# Fitting a minibinder to a hydrophobic, acid-rimmed site on YjaB

A surface that mixes oily and charged side chains asks two things of a binder. It must cover the hydrocarbon closely enough to exclude water, and it must avoid burying the neighbouring polar groups without a partner. The bacterial N-acetyltransferase YjaB poses this problem with a helical stretch of phenylalanine, leucine and isoleucine, bordered by carboxylates and asparagines.

The target sequence: MIQKVNKTEYPELISVWESSVKATHDFLKPEDFIFYKELIPNFFDNVSLYCIKNDQQQIIGFVGTHDESLEMLFVTADQIGKGIGKRLLLYAINELKISKVDVNKENQTATSFYKHFGFEVKSTSDLDGCGKPYPILHLELTKKPLN

The starting design, a 77-residue helical minibinder: FNMMDRLEEKYKGKPFSDFTEEEKNQAKGIIRSMYKVYEEYGERSPFTKEEYAQLVQRAFGITLDEYEELLNEVKAE

All structures and outcomes here come from a model's predictions, and none has been measured in an experiment. Each step mutates the best design so far and is compared with it. Mutations are always in the binder, and residues belong to the binder unless marked as the target's.

## Step 1: p.Gln26Met/p.Ile30Tyr/p.Ser33Arg

This variant comes out far behind in the prediction. All three positions lie on helix 2. Met26 rests against target Asn46 but gives up glutamine's hydrogen bond. Tyr30 keeps isoleucine's packing partners while losing the backbone hydrogen bond to target Asn42. Arg33 still bonds to that asparagine, but leaves serine's place against target Glu38 and Leu39 for target Pro41. Larger side chains may fit this stretch poorly, though the blame cannot be divided.

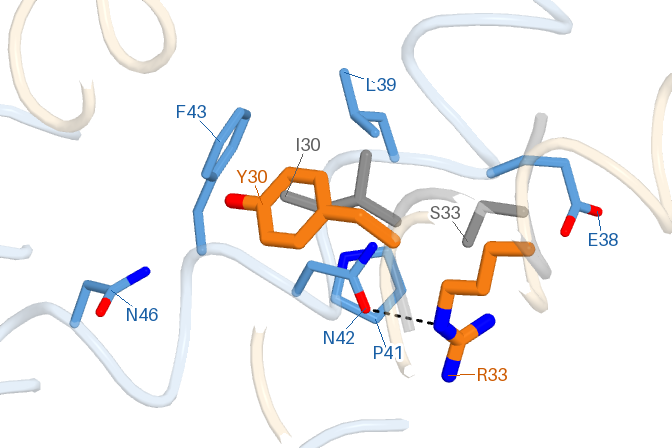
The p.Ile30Tyr/p.Ser33Arg mutations near target Glu38, Leu39, Asn42 and Phe43, with old side chains gray, new ones orange and target residues blue. The close-ups each come from a single predicted structure, whose polar contacts are dashed; the discussion ignores those that don't recur across predictions.

## Step 2: p.Met3Leu/p.Met4Phe/p.Tyr41His

By the model, this design is less likely to bind. On helix 1, Leu3 keeps methionine's contact with target Phe43 but no longer reaches target Glu71. Phe4 extends from target Cys130 onto target Leu39 and Phe43, while Ile30 loses touch with that leucine, perhaps through crowding. His41, on helix 2, covers target Ile34 as tyrosine does.

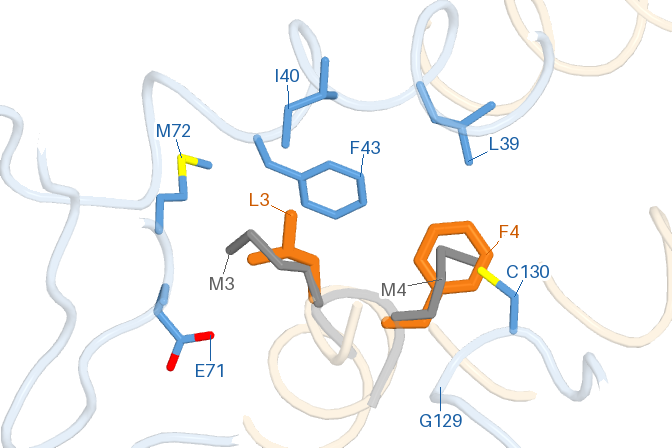
The p.Met3Leu/p.Met4Phe mutations beside target Leu39, Phe43, Glu71 and Cys130.

## Step 3: p.Asp5Ile/p.Leu7Val/p.Gln26Glu

The prediction puts this trio far behind, and the model cannot place the binder with confidence. Only the old contacts offer clues. Asp5 merely grazes target Gly129, but Leu7 lies against target Phe43, which a shorter valine might miss. Gln26 hydrogen-bonds to target Asn46, and glutamate turns its neutral amide into a charge.

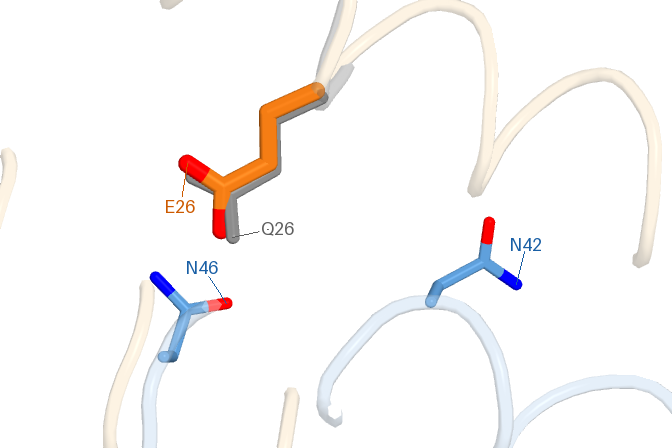
The p.Gln26Glu mutation near target Asn42 and Asn46, with the variant laid onto the earlier pose.

## Step 4: p.Gly29Lys/p.Pro46Phe/p.Leu55Lys

These mutations leave the binder far less likely to bind, by the model, with no dependable placement on the target. Gly29 only brushes target Asn42. Pro46, in the loop after helix 2, nestles against target Glu31 and Phe35 and makes a backbone hydrogen bond to target Lys132. Leu55, on helix 3, covers target Cys130. Freeing the loop or putting a charge on a nonpolar contact could each be costly.

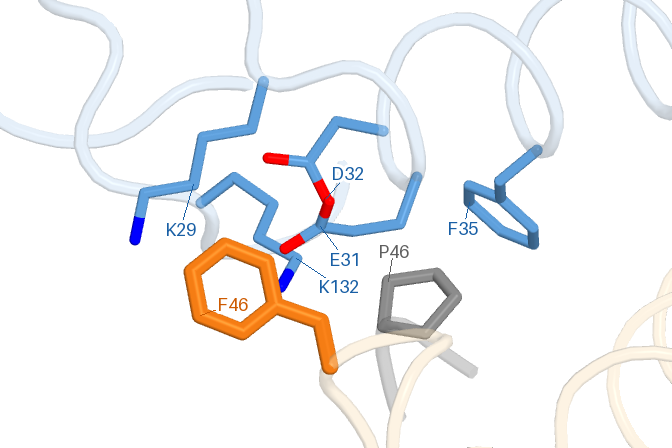
The p.Pro46Phe mutation near target Glu31, Phe35 and Lys132, with the variant laid onto the earlier pose.

## Step 5: p.Phe1Trp/p.Tyr52His/p.Leu55Trp

Here the design falls far behind in the prediction. At the N-terminus, Trp1 keeps phenylalanine's contact with target Tyr36 and reaches target Trp17, but the backbone hydrogen bonds from residues 1 and 2 to target Gly129 disappear. On helix 3, His52 abandons target Phe35, while Trp55 stays on target Cys130. The added bulk may displace the terminus just as an aromatic contact is lost elsewhere.

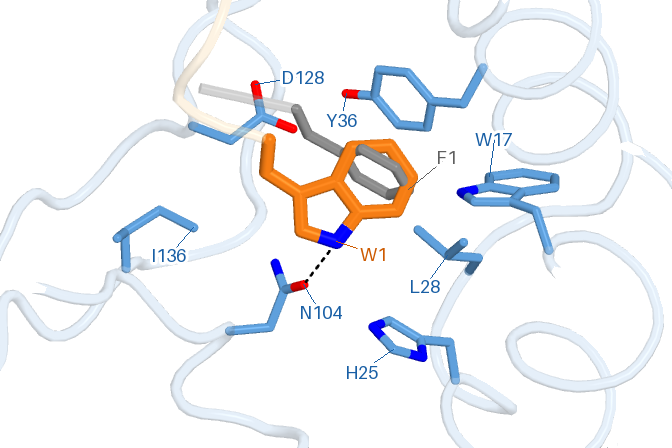
The p.Phe1Trp mutation among target Trp17, Tyr36 and Asp128.

## Step 6: p.Gly29Ser/p.Tyr41Asp/p.Leu55Ile

The model rates this combination less likely to bind. Ser29 gains a hydrogen bond to target Asn42, although the backbone of Ile30 loses its own. Asp41 and Ile55 scarcely reach target Ile34 and Cys130, which tyrosine and leucine cover. The thinner packing probably outweighs the new polar contact.

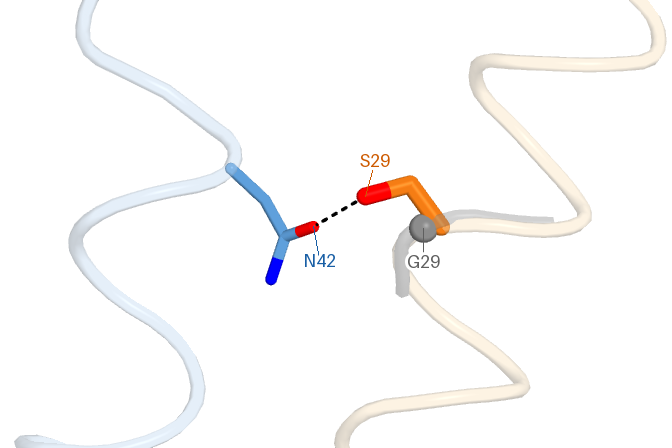
The p.Gly29Ser mutation beside target Asn42.

## Step 7: p.Met34Leu

This single mutation comes out behind in the prediction. Leu34, on helix 2, meets target Phe35 just as methionine does, but Ile30 loses its backbone bond to target Asn42 and Phe47 leaves target Cys130. The likely lesson is shape: flexible, unbranched methionine can settle where a branched side chain nudges its neighbours.

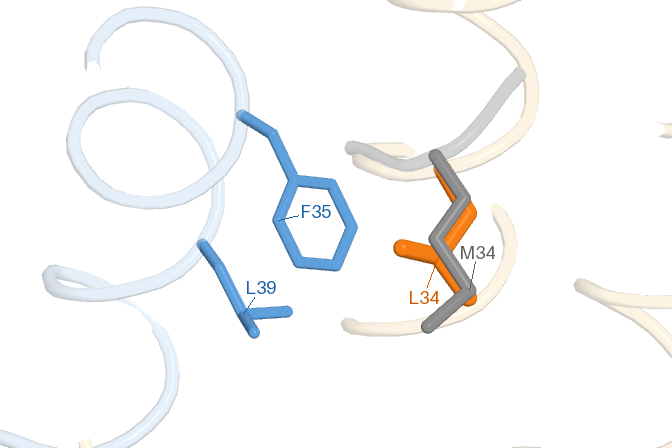
The p.Met34Leu mutation next to target Phe35 and Leu39.

## Step 8: p.Phe1Ile/p.Pro46Tyr/p.Arg58Asn

Binding is less likely for this variant, by the model. Ile1 gives up target Tyr36 and Gly129, and Asn58 on helix 3 drops arginine's hydrogen bond to the backbone of that glycine. Tyr46 trades target Phe35 and Lys132 for target Lys29, Asp32 and Pro133, forming hydrogen bonds to target Glu31 and Asp32. These new contacts apparently do not repay the lost ones.

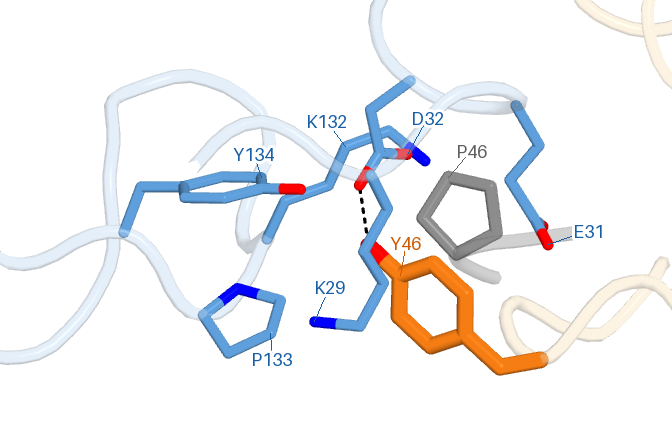
The p.Pro46Tyr mutation near target Lys29, Glu31, Asp32 and Pro133, with the old binder laid onto the new pose.

## Step 9: p.Lys10Ile/p.Lys36Arg/p.Leu55Met

The prediction comes out about level, so the starting design stays. Ile10 on helix 1 settles onto target Asn46 and His66, Arg36 on helix 2 preserves lysine's salt bridge with target Glu38, and Met55 adds target Phe35 to its contact with target Cys130. Ile30 again loses its backbone bond to target Asn42, so that loss does not always bring a setback.

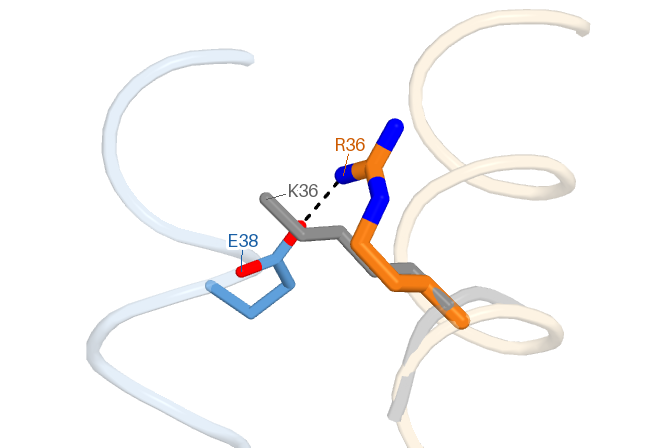
The p.Lys36Arg mutation facing target Glu38.

## Step 10: p.Glu23Asp

This mutation comes out ahead in the prediction and is carried forward. Neither glutamate nor aspartate at this helix 2 position touches the target steadily, and the charge is unchanged. The contacts do not explain the gain.

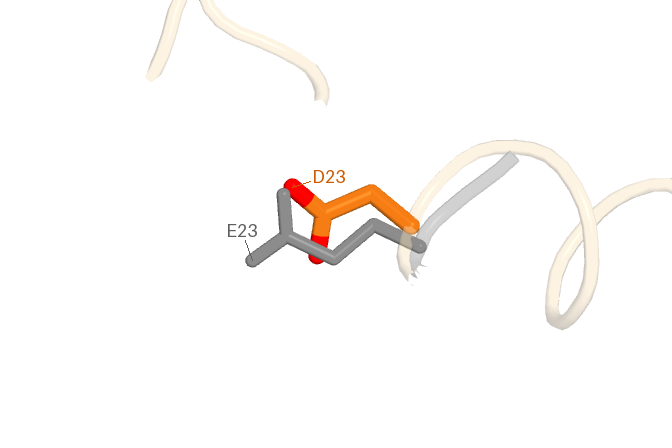
The p.Glu23Asp mutation, with no target residue close enough to draw.

## Step 11: p.Lys36Leu/p.Arg44Trp/p.Pro46Ala

Against the new best design so far, this one is far less likely to bind, by the model. Leu36 forfeits the salt bridge and packing with target Glu38. In the loop, Trp44 only skims target Glu31, as arginine does, and Ala46 loses proline's packing and backbone bond. Phe47 also comes off target Phe35. Removing positive charges near an acidic rim and loosening the loop are both plausible causes.

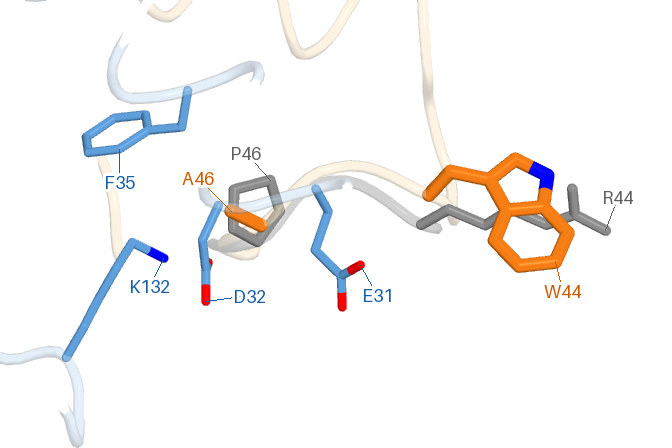
The p.Arg44Trp/p.Pro46Ala mutations near target Glu31, Asp32, Phe35 and Lys132.

## Step 12: p.Gln26Glu/p.Pro46Leu/p.Leu55Phe

The variant lands far behind in the prediction, and its position on the target is uncertain. It alters the amide that bonds to target Asn46, the proline against target Phe35 and the leucine over target Cys130. Every replacement of Pro46 so far belongs to a losing design, though always alongside other mutations.

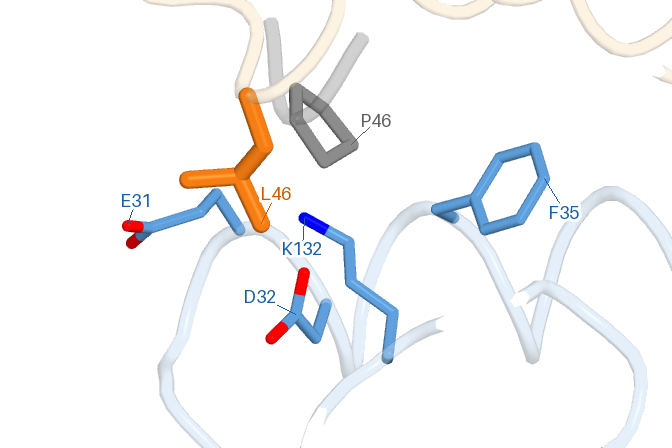
The p.Pro46Leu mutation near target Glu31, Phe35 and Lys132, with the variant laid onto the earlier pose.

## Step 13: p.Lys24Leu/p.Glu40Arg/p.Tyr41Leu

By the model, these helix 2 mutations make binding more likely, and all three are kept. Position 24 remains out of contact. Arg40 reaches target Ile34, which glutamate does not, and Leu41 holds that isoleucine while adding target Glu31. Better coverage of this edge may help, as may replacing an acid near the target's carboxylates, but no mutation is tested alone.

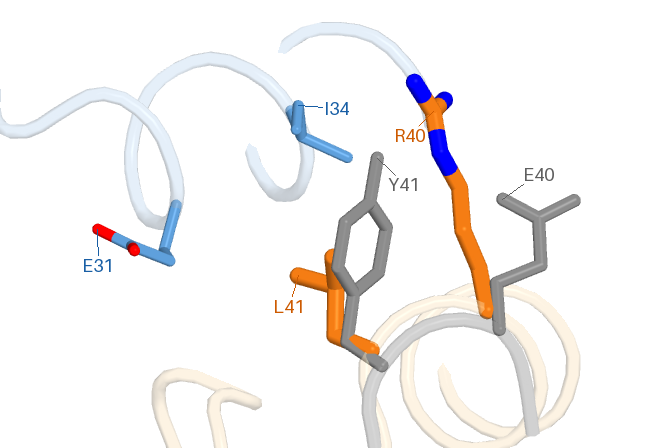
The p.Glu40Arg/p.Tyr41Leu mutations beside target Glu31 and Ile34.

## Step 14: p.Ile30Val/p.Glu39Lys/p.Arg40Asp

This set comes out ahead in the prediction and becomes the best design so far. Val30 keeps its packing and backbone bond with target Asn42 but withdraws from target Leu39 and Phe43. Lys39, like the glutamate it replaces, has no steady partner, and Asp40 lets go of target Ile34. Even the salt bridge from Lys36 to target Glu38 goes. Contacts do not account for the improvement, but arginine at position 40 is evidently dispensable.

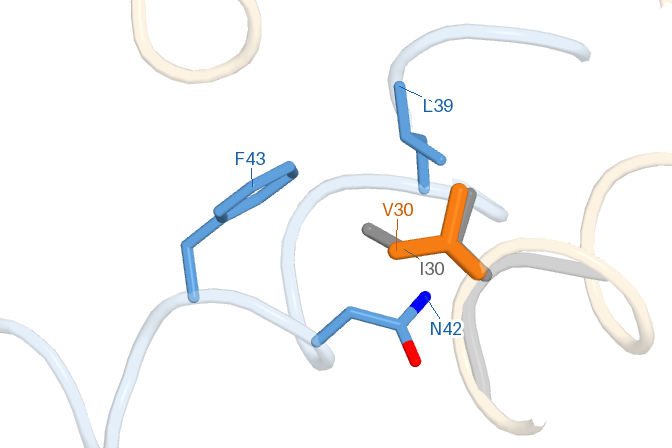
The p.Ile30Val mutation near target Leu39, Asn42 and Phe43.

## Step 15: p.Met4Leu/p.Asp5Asn/p.Leu55Ile

The model finds this version less likely to bind. Leu4 retains target Leu39 and Cys130 and adds target Phe43, while Asn5 stays as marginal as aspartate. Ile55 slips away from target Cys130, as in step 6. Isoleucine branches closer to the backbone than leucine does, which may leave it short of this contact.

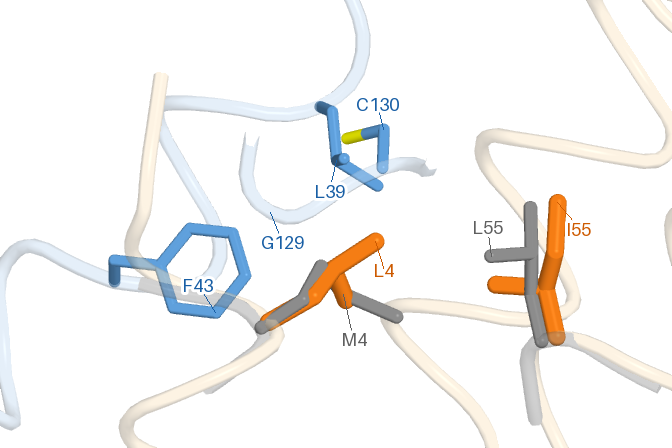
The p.Met4Leu/p.Leu55Ile mutations around target Leu39, Phe43 and Cys130.

## Step 16: p.Gln26Glu/p.Gly29Gln/p.Phe47Met

A large drop puts this design behind in the prediction. Glu26 still hydrogen-bonds to target Asn46, and Gln29 hardly meets target Asn42. In the loop, Met47 holds target Phe35 and Lys132 but loses the phenyl ring's contact with target Cys130. Phe1 also leaves target Leu39, Phe43 and Gly129, suggesting a wider shift. Glu26 recurs in heavily losing designs, so its charge is suspect, though never isolated.

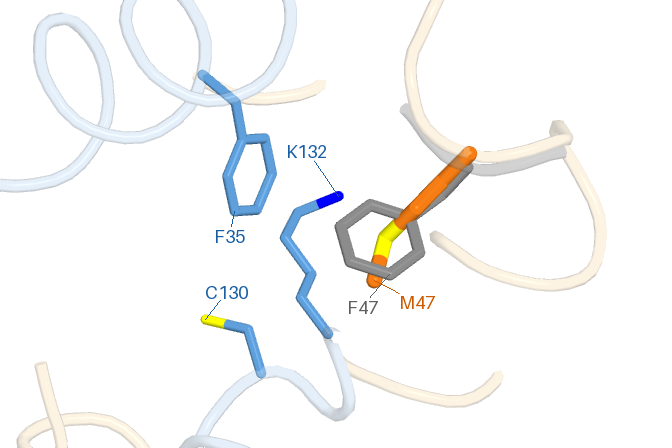
The p.Phe47Met mutation beside target Phe35, Cys130 and Lys132.

## Step 17: p.Asp5Glu

By the model, this variant is about as likely to bind, and it is not kept. The longer acid loses aspartate's faint contact with target Gly129, while Phe1 exchanges target Leu39 and Phe43 for target Trp17. Position 5 seems peripheral, and the terminal ring appears to have some freedom.

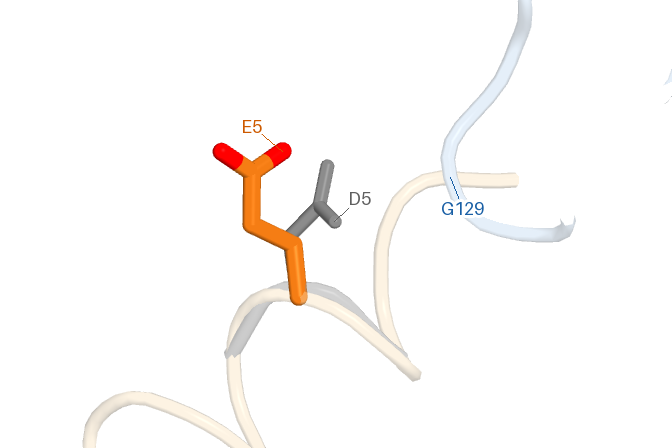
The p.Asp5Glu mutation near target Gly129.

## Step 18: p.Ser33Arg

On its own, this mutation comes out far behind in the prediction. Arg33 gains a salt bridge with target Glu38 and packs against target Pro41 and Asn42, but loses serine's hydrogen bond to that asparagine. Meanwhile Phe1 and Met4 both leave target Leu39. The long side chain probably disturbs a close fit that serine allows, and it may also have contributed to the drop in step 1.

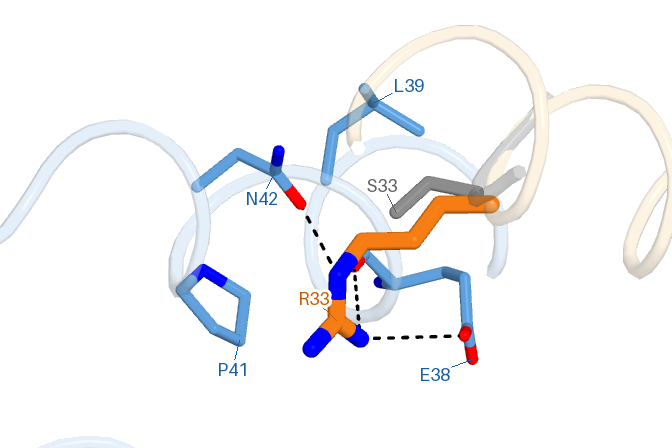
The p.Ser33Arg mutation among target Glu38, Leu39, Pro41 and Asn42.

## The final design

The overall best comes from step 14 and carries p.Glu23Asp/p.Lys24Leu/p.Ile30Val/p.Glu39Lys/p.Glu40Asp/p.Tyr41Leu, all on helix 2. It finishes far ahead of the start in the prediction, with a confidently modelled interface.

Its sequence: FNMMDRLEEKYKGKPFSDFTEEDLNQAKGVIRSMYKVYKDLGERSPFTKEEYAQLVQRAFGITLDEYEELLNEVKAE

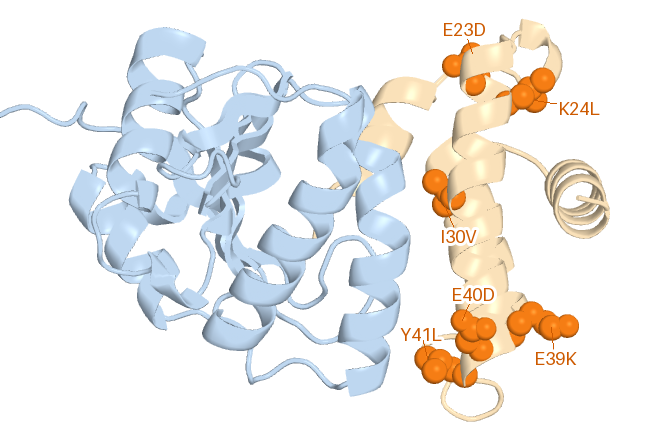
The whole final complex, with the target pale blue, the binder pale orange and side chains that differ from the start as orange spheres.

## What YjaB wants from a binder

The predictions favor close hydrophobic cover. Phe1, Met3, Met4 and Leu7 share the patch around target Tyr36, Leu39 and Phe43. Met34, Val37, Pro46, Phe47 and Tyr52 surround target Phe35, and Leu41 covers target Ile34. Met4, Phe47 and Leu55 meet target Cys130, with methionine apparently tolerated at position 55.

Around this core, the predictions favor well-placed polar groups. Small Ser33 and compact Val30 hydrogen-bond to target Asn42, the valine through its backbone, and neutral Gln26 pairs with target Asn46. Arg6 forms salt bridges with target Glu71 and Asp102, as Arg44 does with target Glu31. Asn2 also bonds to target Asp102, while Arg58 and the backbone of Phe1 hold target Gly129.

The clearest things to avoid are arginine at position 33 and leucine at 34, each of which loses alone. Replacing Phe1 or Pro46, or placing glutamate at 26 or isoleucine at 55, also looks unfavorable, though only combinations support this. Extra contacts are an unreliable guide: the model can prefer a design that has fewer, and a position that never touches YjaB can still improve predicted binding.